# Fitting an antibody to a helical patch on CmtR

How does an antibody grip a surface where small hydrophobic side chains, exposed backbone and charged groups sit side by side? That was the problem posed by a mostly helical site on CmtR, a bacterial helix-turn-helix transcriptional regulator. All structures and binding effects described here were predicted by computation, not measured.

Target sequence: MQGDNLALKAKLFRGFADPSRLAVLEALKDGARCVSEVVGITGLSQPNVSAHLSCLEDCGLVKKRKKGRYVYYQIANKKVLRLLSQAEEILSEVGEEVYKCTRY

Starting antibody Fv: VH: QVQLVQSGAEVKKPGASVKVSCKASGYTSTFLLSNWVRQAPGQGLEWMGWINLFLGNTDYAQKVQGRVTMTADTSTSTAYMDLRSLRSDDTAVYYCARPMASPGTPLIFVWGQGTTVTVSS VL: DIVMTQTPLSLSVTPGQPASISCKSSQSLLDEDGRTFLYWYLQKPGQPPQLLIYEVSNRESGVPDRFSGSGSGTDFTLKISRVEAEDVGIYYCMQYLYGRMTFGQGTKVEIK

Predicted starting complex, target first:
Amino acid sequence: MQGDNLALKAKLFRGFADPSRLAVLEALKDGARCVSEVVGITGLSQPNVSAHLSCLEDCGLVKKRKKGRYVYYQIANKKVLRLLSQAEEILSEVGEEVYKCTRY
Amino acid sequence: QVQLVQSGAEVKKPGASVKVSCKASGYTSTFLLSNWVRQAPGQGLEWMGWINLFLGNTDYAQKVQGRVTMTADTSTSTAYMDLRSLRSDDTAVYYCARPMASPGTPLIFVWGQGTTVTVSS
Amino acid sequence: DIVMTQTPLSLSVTPGQPASISCKSSQSLLDEDGRTFLYWYLQKPGQPPQLLIYEVSNRESGVPDRFSGSGSGTDFTLKISRVEAEDVGIYYCMQYLYGRMTFGQGTKVEIK
């Protein structure tokens, strides 16, 4: 159980380590968006955004909703938002050191 | 309440370069793109390009391709536009504009106050 | 790039009378999600553009209801039902399909 928890935790953090995927998550931080809005906020191509949203949905980090003819995505729960917020708080303290780090 | 604050006016000679900054203040967690738009005296608005502050990728208008470099400092939410080899027809007000959407609202843009760049011999 | 063409480029309007500005795009602005990112701005001297209408027909907060937008595909219209002195300035349409802004040439609205 604990070994599986550590492996899953590592896998979760590897999923967040993609800068384009993080940009998609940042675009969803303030609410639900359709693909075109995420494209407009991030500058990523539509196929790229669609692939990241599909991956995030498959992992349970975002959810897809239909409202009439519109399809939109939102962050699946507030815990994901808090994780992103906490990462920013950590970086406010150690961002320089992280930037300079060359070991990974 | 979100504001984009730009650097002050610049006077340059032909052949010089100028670097304009655009910093977000207030709540800013979702500003990923910064567009740059300029307006020559008595003329319309002309898009110059954008930078993604987080990813660092860019898309430049063809008219300024090769003379412009856009950079960013993510830690301060500041975008920079560096225009080189200035000509008199680069005299303009330079604006930054960033896409932003509130929950349940569509995409809109926040605009900076503008930076006047004058290129004269 | 998508070319935006405004007509007329200049309007002189008697106070209290209607005004209409046309904006045409070189290609359809309807995206794959059924959205149309077409905006109308008013620019007063020495100021950045001020948003009036987003997504074709939606008024921004604080914009008087005498302003209305309409259109689809390639043809868009801004109407002012009764022009007031504070409406003087240059009006721009702007599109944001696929992340590249392009603007109409502007329409200068004056009171005669």
């Amino acid at each position: 159980m604990q070994g599986d928890n550590l492996a899953l935790k590592a896998k979760l953090f590897r999923g967040f380590a993609d800068p384009s995927r993080l940009a998609v998550l940042e675009a969803l931080k303030d609410g639900a968006r359709c693909v075109s809005e995420v494209v407009g906020i991030t500058g990523l191509s539509q196929p790229n955004v669609s692939a990241h949203l599909s991956c995030l949905e498959d992992c349970g980090l975002v959810k897809k909703r239909k409202k009439g003819r519109y399809v939109y995505y939102q962050i699946a729960n507030k815990k994901v938002l808090r994780l992103l917020s906490q990462a920013e708080e950590i970086l406010s303290e150690v961002g320089e050191e992280v930037y300079k780090c060359t070991r990974y | 309440q979100v504001q984009l604050v730009q650097s002050g006016a610049e006077v340059k000679k032909p052949g010089a370069s100028v670097k304009v900054s655009c910093k977000a203040s207030g709540y800013t967690s979702t500003f990923l793109l910064s567009n740059w738009v300029r307006q020559a005296p008595g003329q319309g608005l002309e898009w110059m390009g954008w930078i993604n502050l987080f990813l660092g990728n860019t898309d430049y208008a063809q008219k300024v391709q090769g003379r412009v470099t856009m950079t960013a400092d993510t830690s301060t939410s500041t975008a920079y536009m560096d225009l080189r080899s200035l000509r008199s027809d680069d005299t303009a007000v330079y604006y930054c504009a960033r896409p932003m959407a509130s929950p349940g609202t569509p995409l809109i843009f926040v605009w900076g106050q503008g930076t006047t760049v004058t290129v004269s011999s | 790039d998508i070319v935006m063409t405004q007509t007329p480029l200049s309007l002189s309007v008697t106070p209290g009378q209607p005004a209409s500005i046309s904006c045409k795009s070189s290609q359809s602005l309807l995206d794959e999600d059924g959205r149309t990112f077409l905006y109308w701005y008013l620019q007063k001297p020495g100021q950045p553009p001020q948003l009036l209408i987003y997504e074709v027909s939606n008024r921004e907060s604080g914009v008087p209801d005498r302003f209305s937008g309409s259109g689809s595909g390639t043809d868009f219209t801004l109407k002012i039902s009764r022009v007031e002195a504070e409406d003087v300035g240059i009006y721009y349409c702007m599109q944001y399909l696929y992340g590249r802004m392009t603007f109409g040439q502007g329409t200068k609205v004056e009171i005669k």

Antibody residues are marked HC (heavy chain) or LC (light chain) and numbered sequentially along each chain. Unmarked residues belong to CmtR. Each round modified the incumbent, the best design up to that point.

## Round 1

The first substitutions were F to Y at HC position 54 and D to T at LC position 31. The phenylalanine, in CDR-H2, had rested against P19, L22 and A23, while the aspartate, in CDR-L1, hydrogen-bonded to S36.

The pair outperformed the start in silico and became the incumbent. The threonine kept the hydrogen bond and added packing against S36, and HC L32 gained contact with T42. The tyrosine found no steady partner, so the added packing elsewhere may explain the gain.

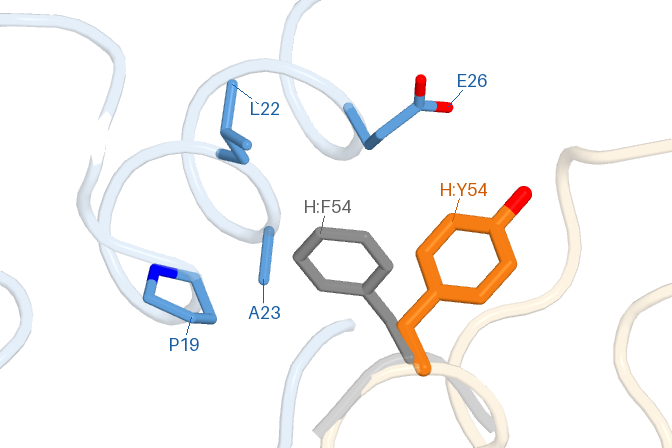
F to Y at HC position 54 beside P19, L22 and A23, with the old side chain gray, the new one orange and target residues blue. In every panel, a dashed line is a polar contact in that particular model; only those that persist from model to model count as bonds in the text.

## Round 2

The HC received S to V at position 29, L to H at 33 and P to Q at 99. The leucine had covered I41, T42 and G43. The serine only brushed E26 and K29, and the proline G40 and I41.

This was predicted to be severely damaging, and no reliable pose emerged. A polar histidine may suit the leucine's patch poorly, but contacts could not settle the cause.

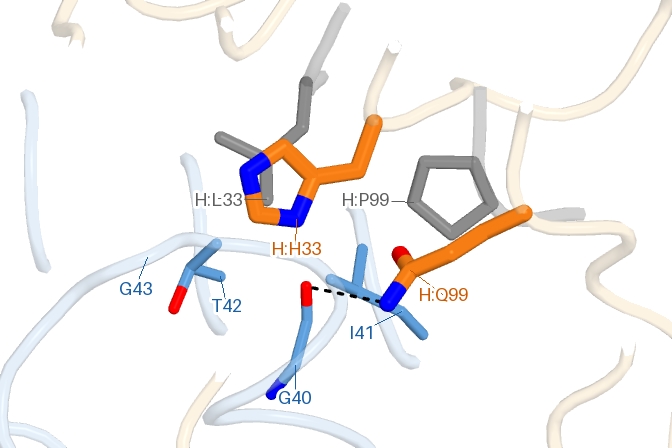
L to H at HC position 33 and P to Q at HC 99, with G40, I41, T42 and G43.

## Round 3

In CDR-H3, P to Y at HC position 103 and L to T at HC 107 accompanied E to Q at LC 32. The proline had contacted D30 and G31, the leucine G40 and I41, and the glutamate Q46.

The variant underperformed badly in silico. Although the tyrosine reached A32 and Y72 and the glutamine still hydrogen-bonded to Q46, the threonine merely grazed E37, and LC D33 stopped packing against S36. Losing the leucine's hydrophobic cover plausibly outweighed the new contacts.

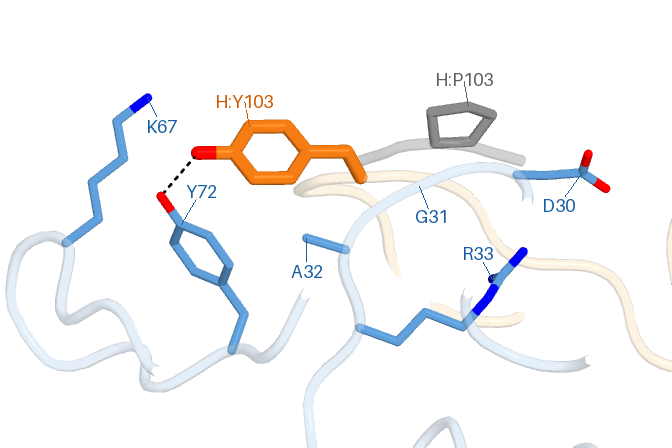
P to Y at HC position 103, with D30, G31, A32 and Y72.

## Round 4

Next came L to F at HC position 32, S to L at HC 102 and P to G at HC 106. The original leucine, in CDR-H1, lay against A23, E26, I41 and T42. The serine's backbone hydrogen-bonded to R33, and the proline skimmed E37.

Predicted to be advantageous, all three were carried forward. The phenylalanine met the same neighbors, perhaps filling the space better. HC L102 and HC G106 made only light contact, while LC D33 gained a hydrogen bond to the V35 backbone and HC L55 lost S20. No substitution could be credited alone.

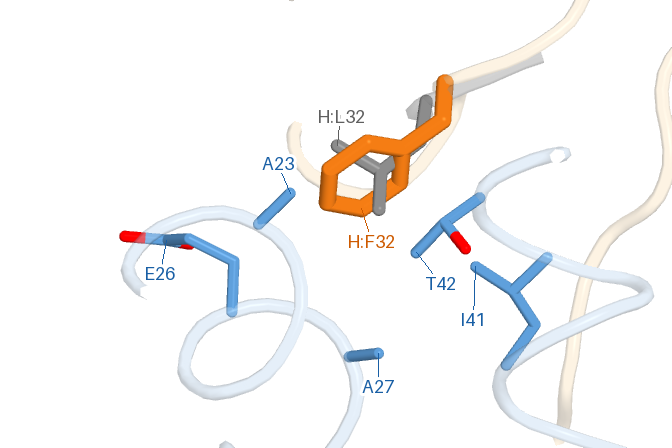
L to F at HC position 32, with A23, E26, I41 and T42.

## Round 5

T to D at HC position 30 joined R to V at LC 35 and Y to Q at LC 96. The threonine had barely reached D30. The arginine lay against C34 and formed a salt bridge with E37, and the tyrosine covered G40 and hydrogen-bonded to its backbone.

The predicted damage was large. HC D30 formed a salt bridge with K29, but both LC replacements kept only faint contact, and hydrogen bonds to R33, V35 and Q46 disappeared. The new ion pair apparently could not repay those losses.

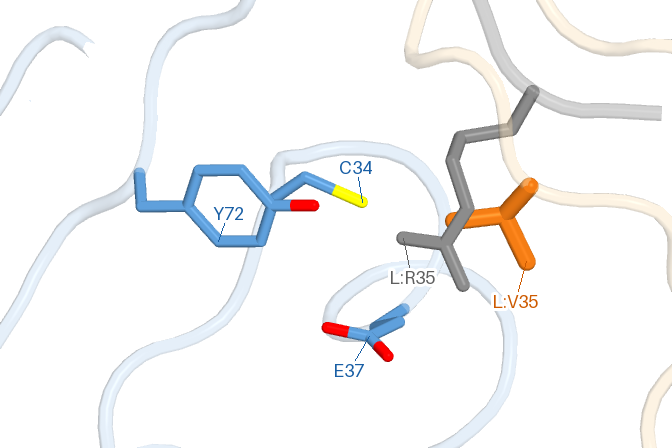
R to V at LC position 35, with C34, E37 and Y72.

## Round 6

This round combined S to Y at HC position 29, N to D at HC 52 and D to F at LC 33. The serine had grazed K29, and the asparagine hydrogen-bonded to the T42 backbone. LC D33 sat against C34 and bonded to S36 and the backbone of V35 and S36.

In silico, the design fell far behind the incumbent, with no trustworthy pose. Lost backbone recognition is a plausible cause: phenylalanine cannot replace a carboxylate at the start of a helix, and aspartate lacks asparagine's hydrogen-bond donor.

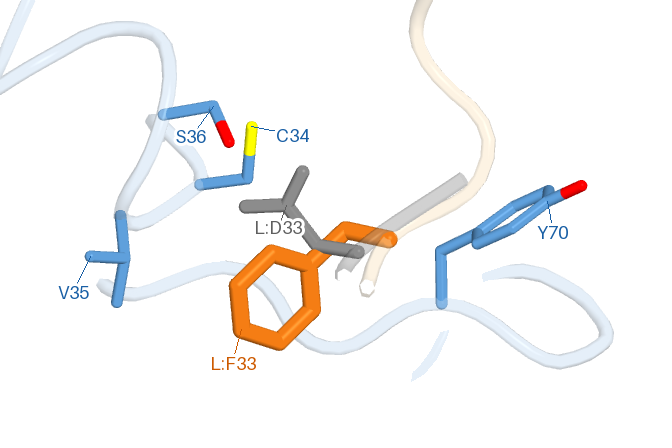
D to F at LC position 33, laid onto the earlier design's pose beside C34, V35 and S36.

## Round 7

The substitutions were Y to F at HC position 54, P to A at HC 103 and Y to F at LC 98. In this incumbent, HC Y54 rested on L22 and A23. The proline lightly touched D30 and R33, as LC Y98 did Q46.

The set was predicted to be tolerated, with no clear gain, and was not kept. HC F54 added P19, the alanine stayed marginal and LC F98 had no steady partner. Hydrogen bonds to R33 and V35 lapsed, possibly offsetting the added packing.

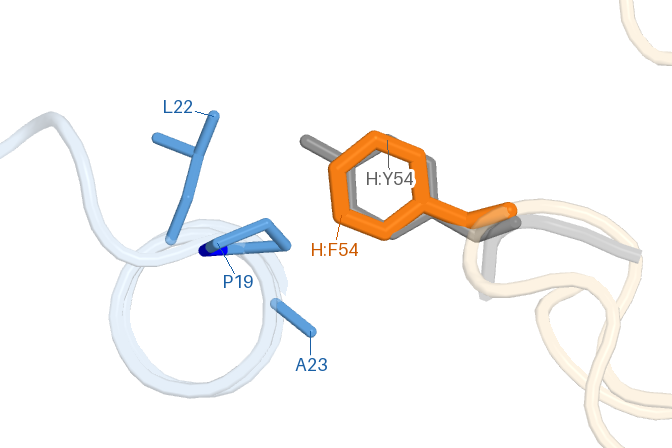
Y to F at HC position 54, with P19, L22 and A23.

## Round 8

Y to F at HC position 54 returned, now with L to Q at HC 107. The tyrosine had contacted L22 and A23, and the leucine G40.

This pair underperformed in silico. The phenylalanine met P19 and A23, while the glutamine only skimmed E37, G40 and I41. The backbone bond to R33 moved from HC A101 to HC G104, and the V35 bond was lost. Since the phenylalanine had appeared in a tolerated set, the polar glutamine was the likelier cause.

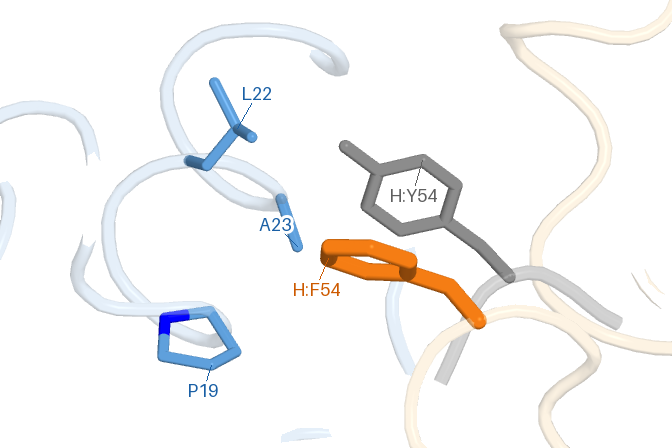
Y to F at HC position 54, beside P19, L22 and A23.

## Round 9

F to G at HC position 32 came with T to R at HC 105 and R to K at LC 35. The phenylalanine had spanned A23, E26, I41 and T42, the threonine had no stable contact, and LC R35 engaged C34 and E37.

The combination was predicted to be damaging. Lysine preserved the salt bridge and HC R105 brushed R33, but glycine barely reached I41. Neighbors adjusted, with HC F31 meeting E26 and HC L33 trading I41 packing for a backbone hydrogen bond. Removing the aromatic ring probably cost more than these shifts recovered.

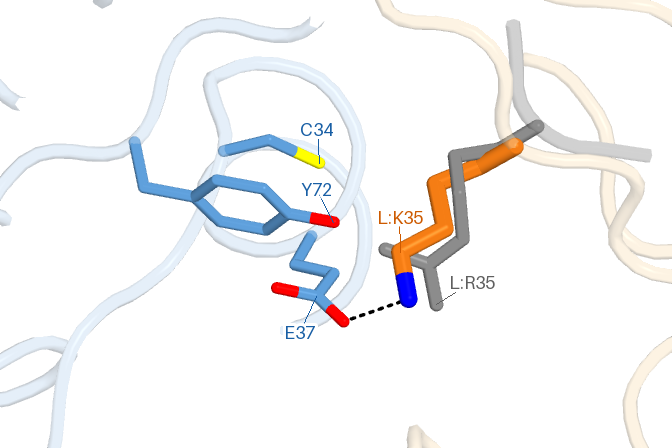
R to K at LC position 35, with C34, E37 and Y72.

## Round 10

Here F to D at HC position 32 accompanied T to S at LC 31 and F to W at LC 37. HC F32 had occupied the patch formed by A23, E26, I41 and T42, while both LC residues pressed against S36.

The design underperformed by a wide margin in silico. Tryptophan hydrogen-bonded to S36 and reached E37, but the aspartate and serine hardly touched the target, and HC Y54 lost A23. A carboxylate near hydrophobic I41 and acidic E26 was probably a poor match.

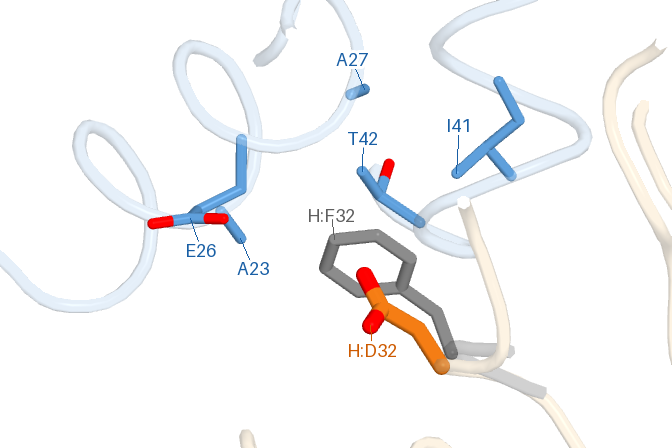
F to D at HC position 32, with A23, E26, I41 and T42.

## Round 11

Y to W at HC position 54 was combined with P to K at HC 103 and D to E at LC 33. The tyrosine had lain on L22 and A23, the proline grazed D30 and R33, and the aspartate bonded to V35 and S36.

The prediction was that these were damaging. Tryptophan held no steady contact, and lysine only brushed D30. Glutamate still bonded to S36 but lost the backbone hydrogen bonds, suggesting that it was too long. LC T31 also lost its S36 bond, although CDR-H3 gained bonds to E37.

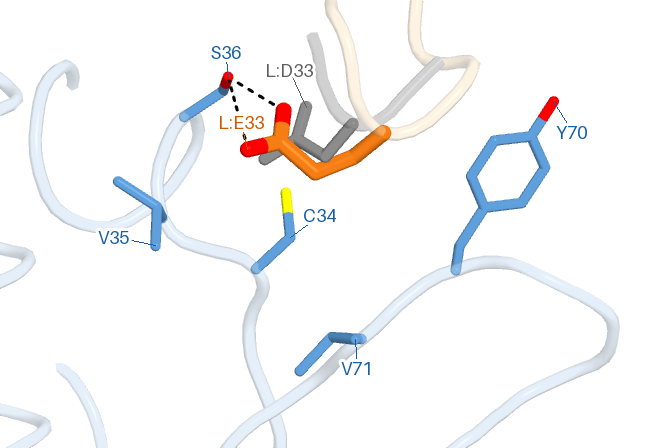
D to E at LC position 33, with C34, V35 and S36.

## Round 12

The substitutions were L to G at HC position 107, R to Y at LC 35 and F to L at LC 37. The leucine had contacted G40, the arginine C34 and E37, and the phenylalanine S36.

Heavy damage was predicted, and the binding pose was uncertain. Removing both the charge opposite E37 and the side chain over G40 offers a reasonable, unconfirmed explanation.

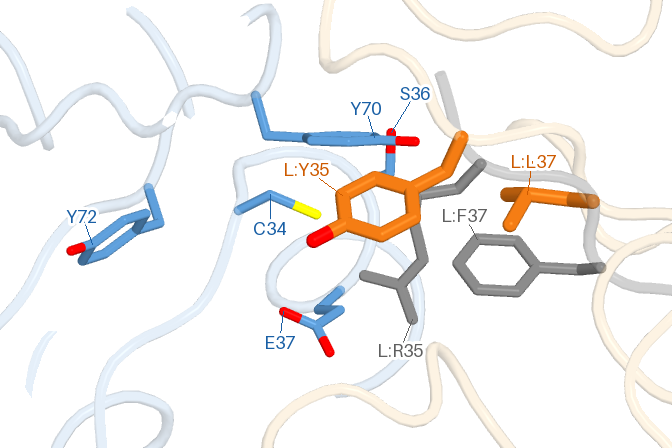
R to Y at LC position 35 and F to L at LC 37, with C34, S36 and E37.

## Round 13

L to A at HC position 33 and A to T at HC 101 joined the reversion T to D at LC 31. The leucine had covered I41 through G43, the alanine's backbone bonded to R33, and the threonine engaged S36.

This variant greatly underperformed in silico and could not be placed with confidence. As in round 2, replacing HC L33 may have removed important packing, though neither round isolated it.

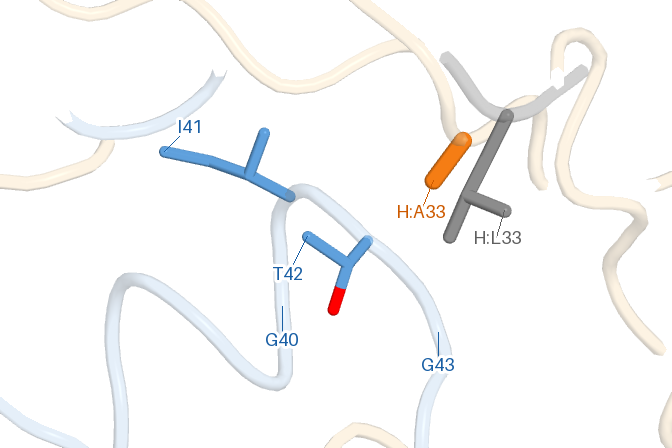
L to A at HC position 33, with G40, I41, T42 and G43.

## Round 14

CDR-H1 received T to I at HC position 28 and F to N at HC 31. Neither original residue had consistently touched the target.

The pair was predicted to be neutral, so the incumbent stayed. Neither replacement found a lasting contact, which likely explains the tolerance, although HC A101 lost its backbone bond to R33.

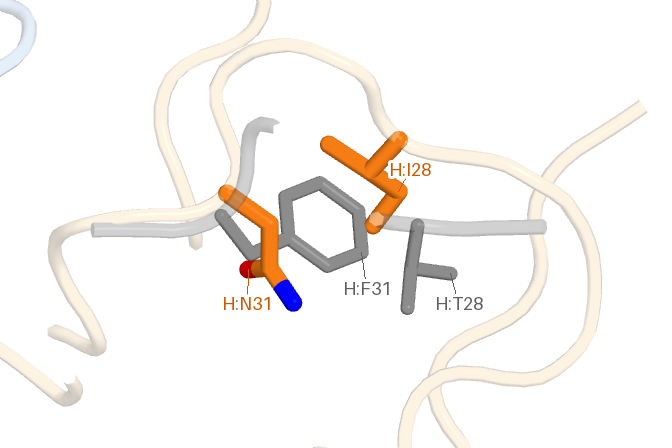
T to I at HC position 28 and F to N at HC 31, with no target residue close enough to draw.

## Round 15

P to V at HC position 99 and P to E at HC 103 came with G to A at LC 99. HC P99 had grazed G40, HC P103 had skimmed D30 and R33, and the glycine lacked a steady partner.

The set outperformed the incumbent in silico and replaced it. The new contacts were light: valine with G40 and I41, glutamate with R33, and alanine with V39, G40 and G43. Elsewhere, HC T105 and the HC G106 backbone bonded to E37 and HC L107 reached I41, while bonds from HC A101 to R33 and LC D33 to V35 vanished. Removing the prolines may have let CDR-H3 settle more favorably.

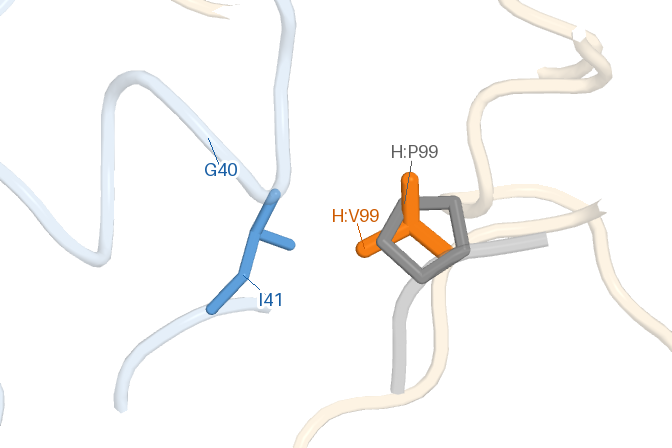
P to V at HC position 99, with G40 and I41.

## The resulting design

The best design combined the substitutions of rounds 1, 4 and 15, and it far outperformed the start in silico, with a confidently predicted interface.

Final sequence: VH: QVQLVQSGAEVKKPGASVKVSCKASGYTSTFFLSNWVRQAPGQGLEWMGWINLYLGNTDYAQKVQGRVTMTADTSTSTAYMDLRSLRSDDTAVYYCARVMALEGTGLIFVWGQGTTVTVSS VL: DIVMTQTPLSLSVTPGQPASISCKSSQSLLTEDGRTFLYWYLQKPGQPPQLLIYEVSNRESGVPDRFSGSGSGTDFTLKISRVEAEDVGIYYCMQYLYARMTFGQGTKVEIK

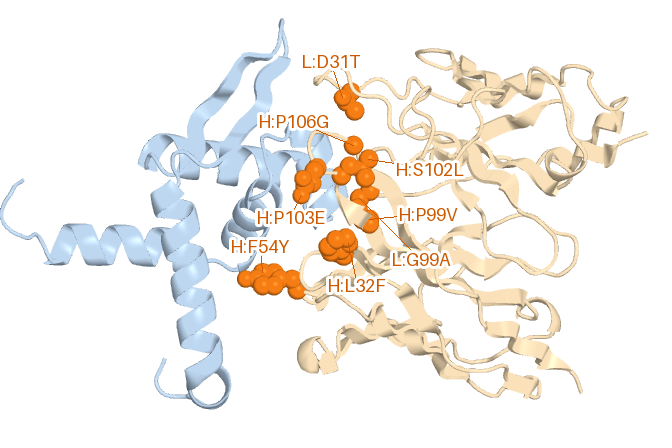
The final complex, with the target pale blue, the binder pale orange and side chains that differ from the start as orange spheres.

## What CmtR wants from a binder

Because substitutions came in groups, individual preferences remain inferences. The predictions favored hydrophobic cover over G40 through G43, with leucines at HC 33 and HC 107, and a large nonpolar residue at HC 32, although that position was not among the final model's main contacts. HC W50 and HC L55 also supplied packing but were never varied.

On the polar side, the favored designs had a short carboxylate at LC 33 for the S36 backbone, threonine at LC 31 and phenylalanine at LC 37 beside S36, and a positive charge at LC 35 opposite E37. HC N52 and LC Y96 bonded to exposed backbone at T42 and G40.

The predictions left room for change at HC 28, HC 31 and HC 103. They argued against shrinking the hydrophobic residues or making them polar, lengthening LC D33, or giving up the E37 salt bridge for new contacts at the edge of the site.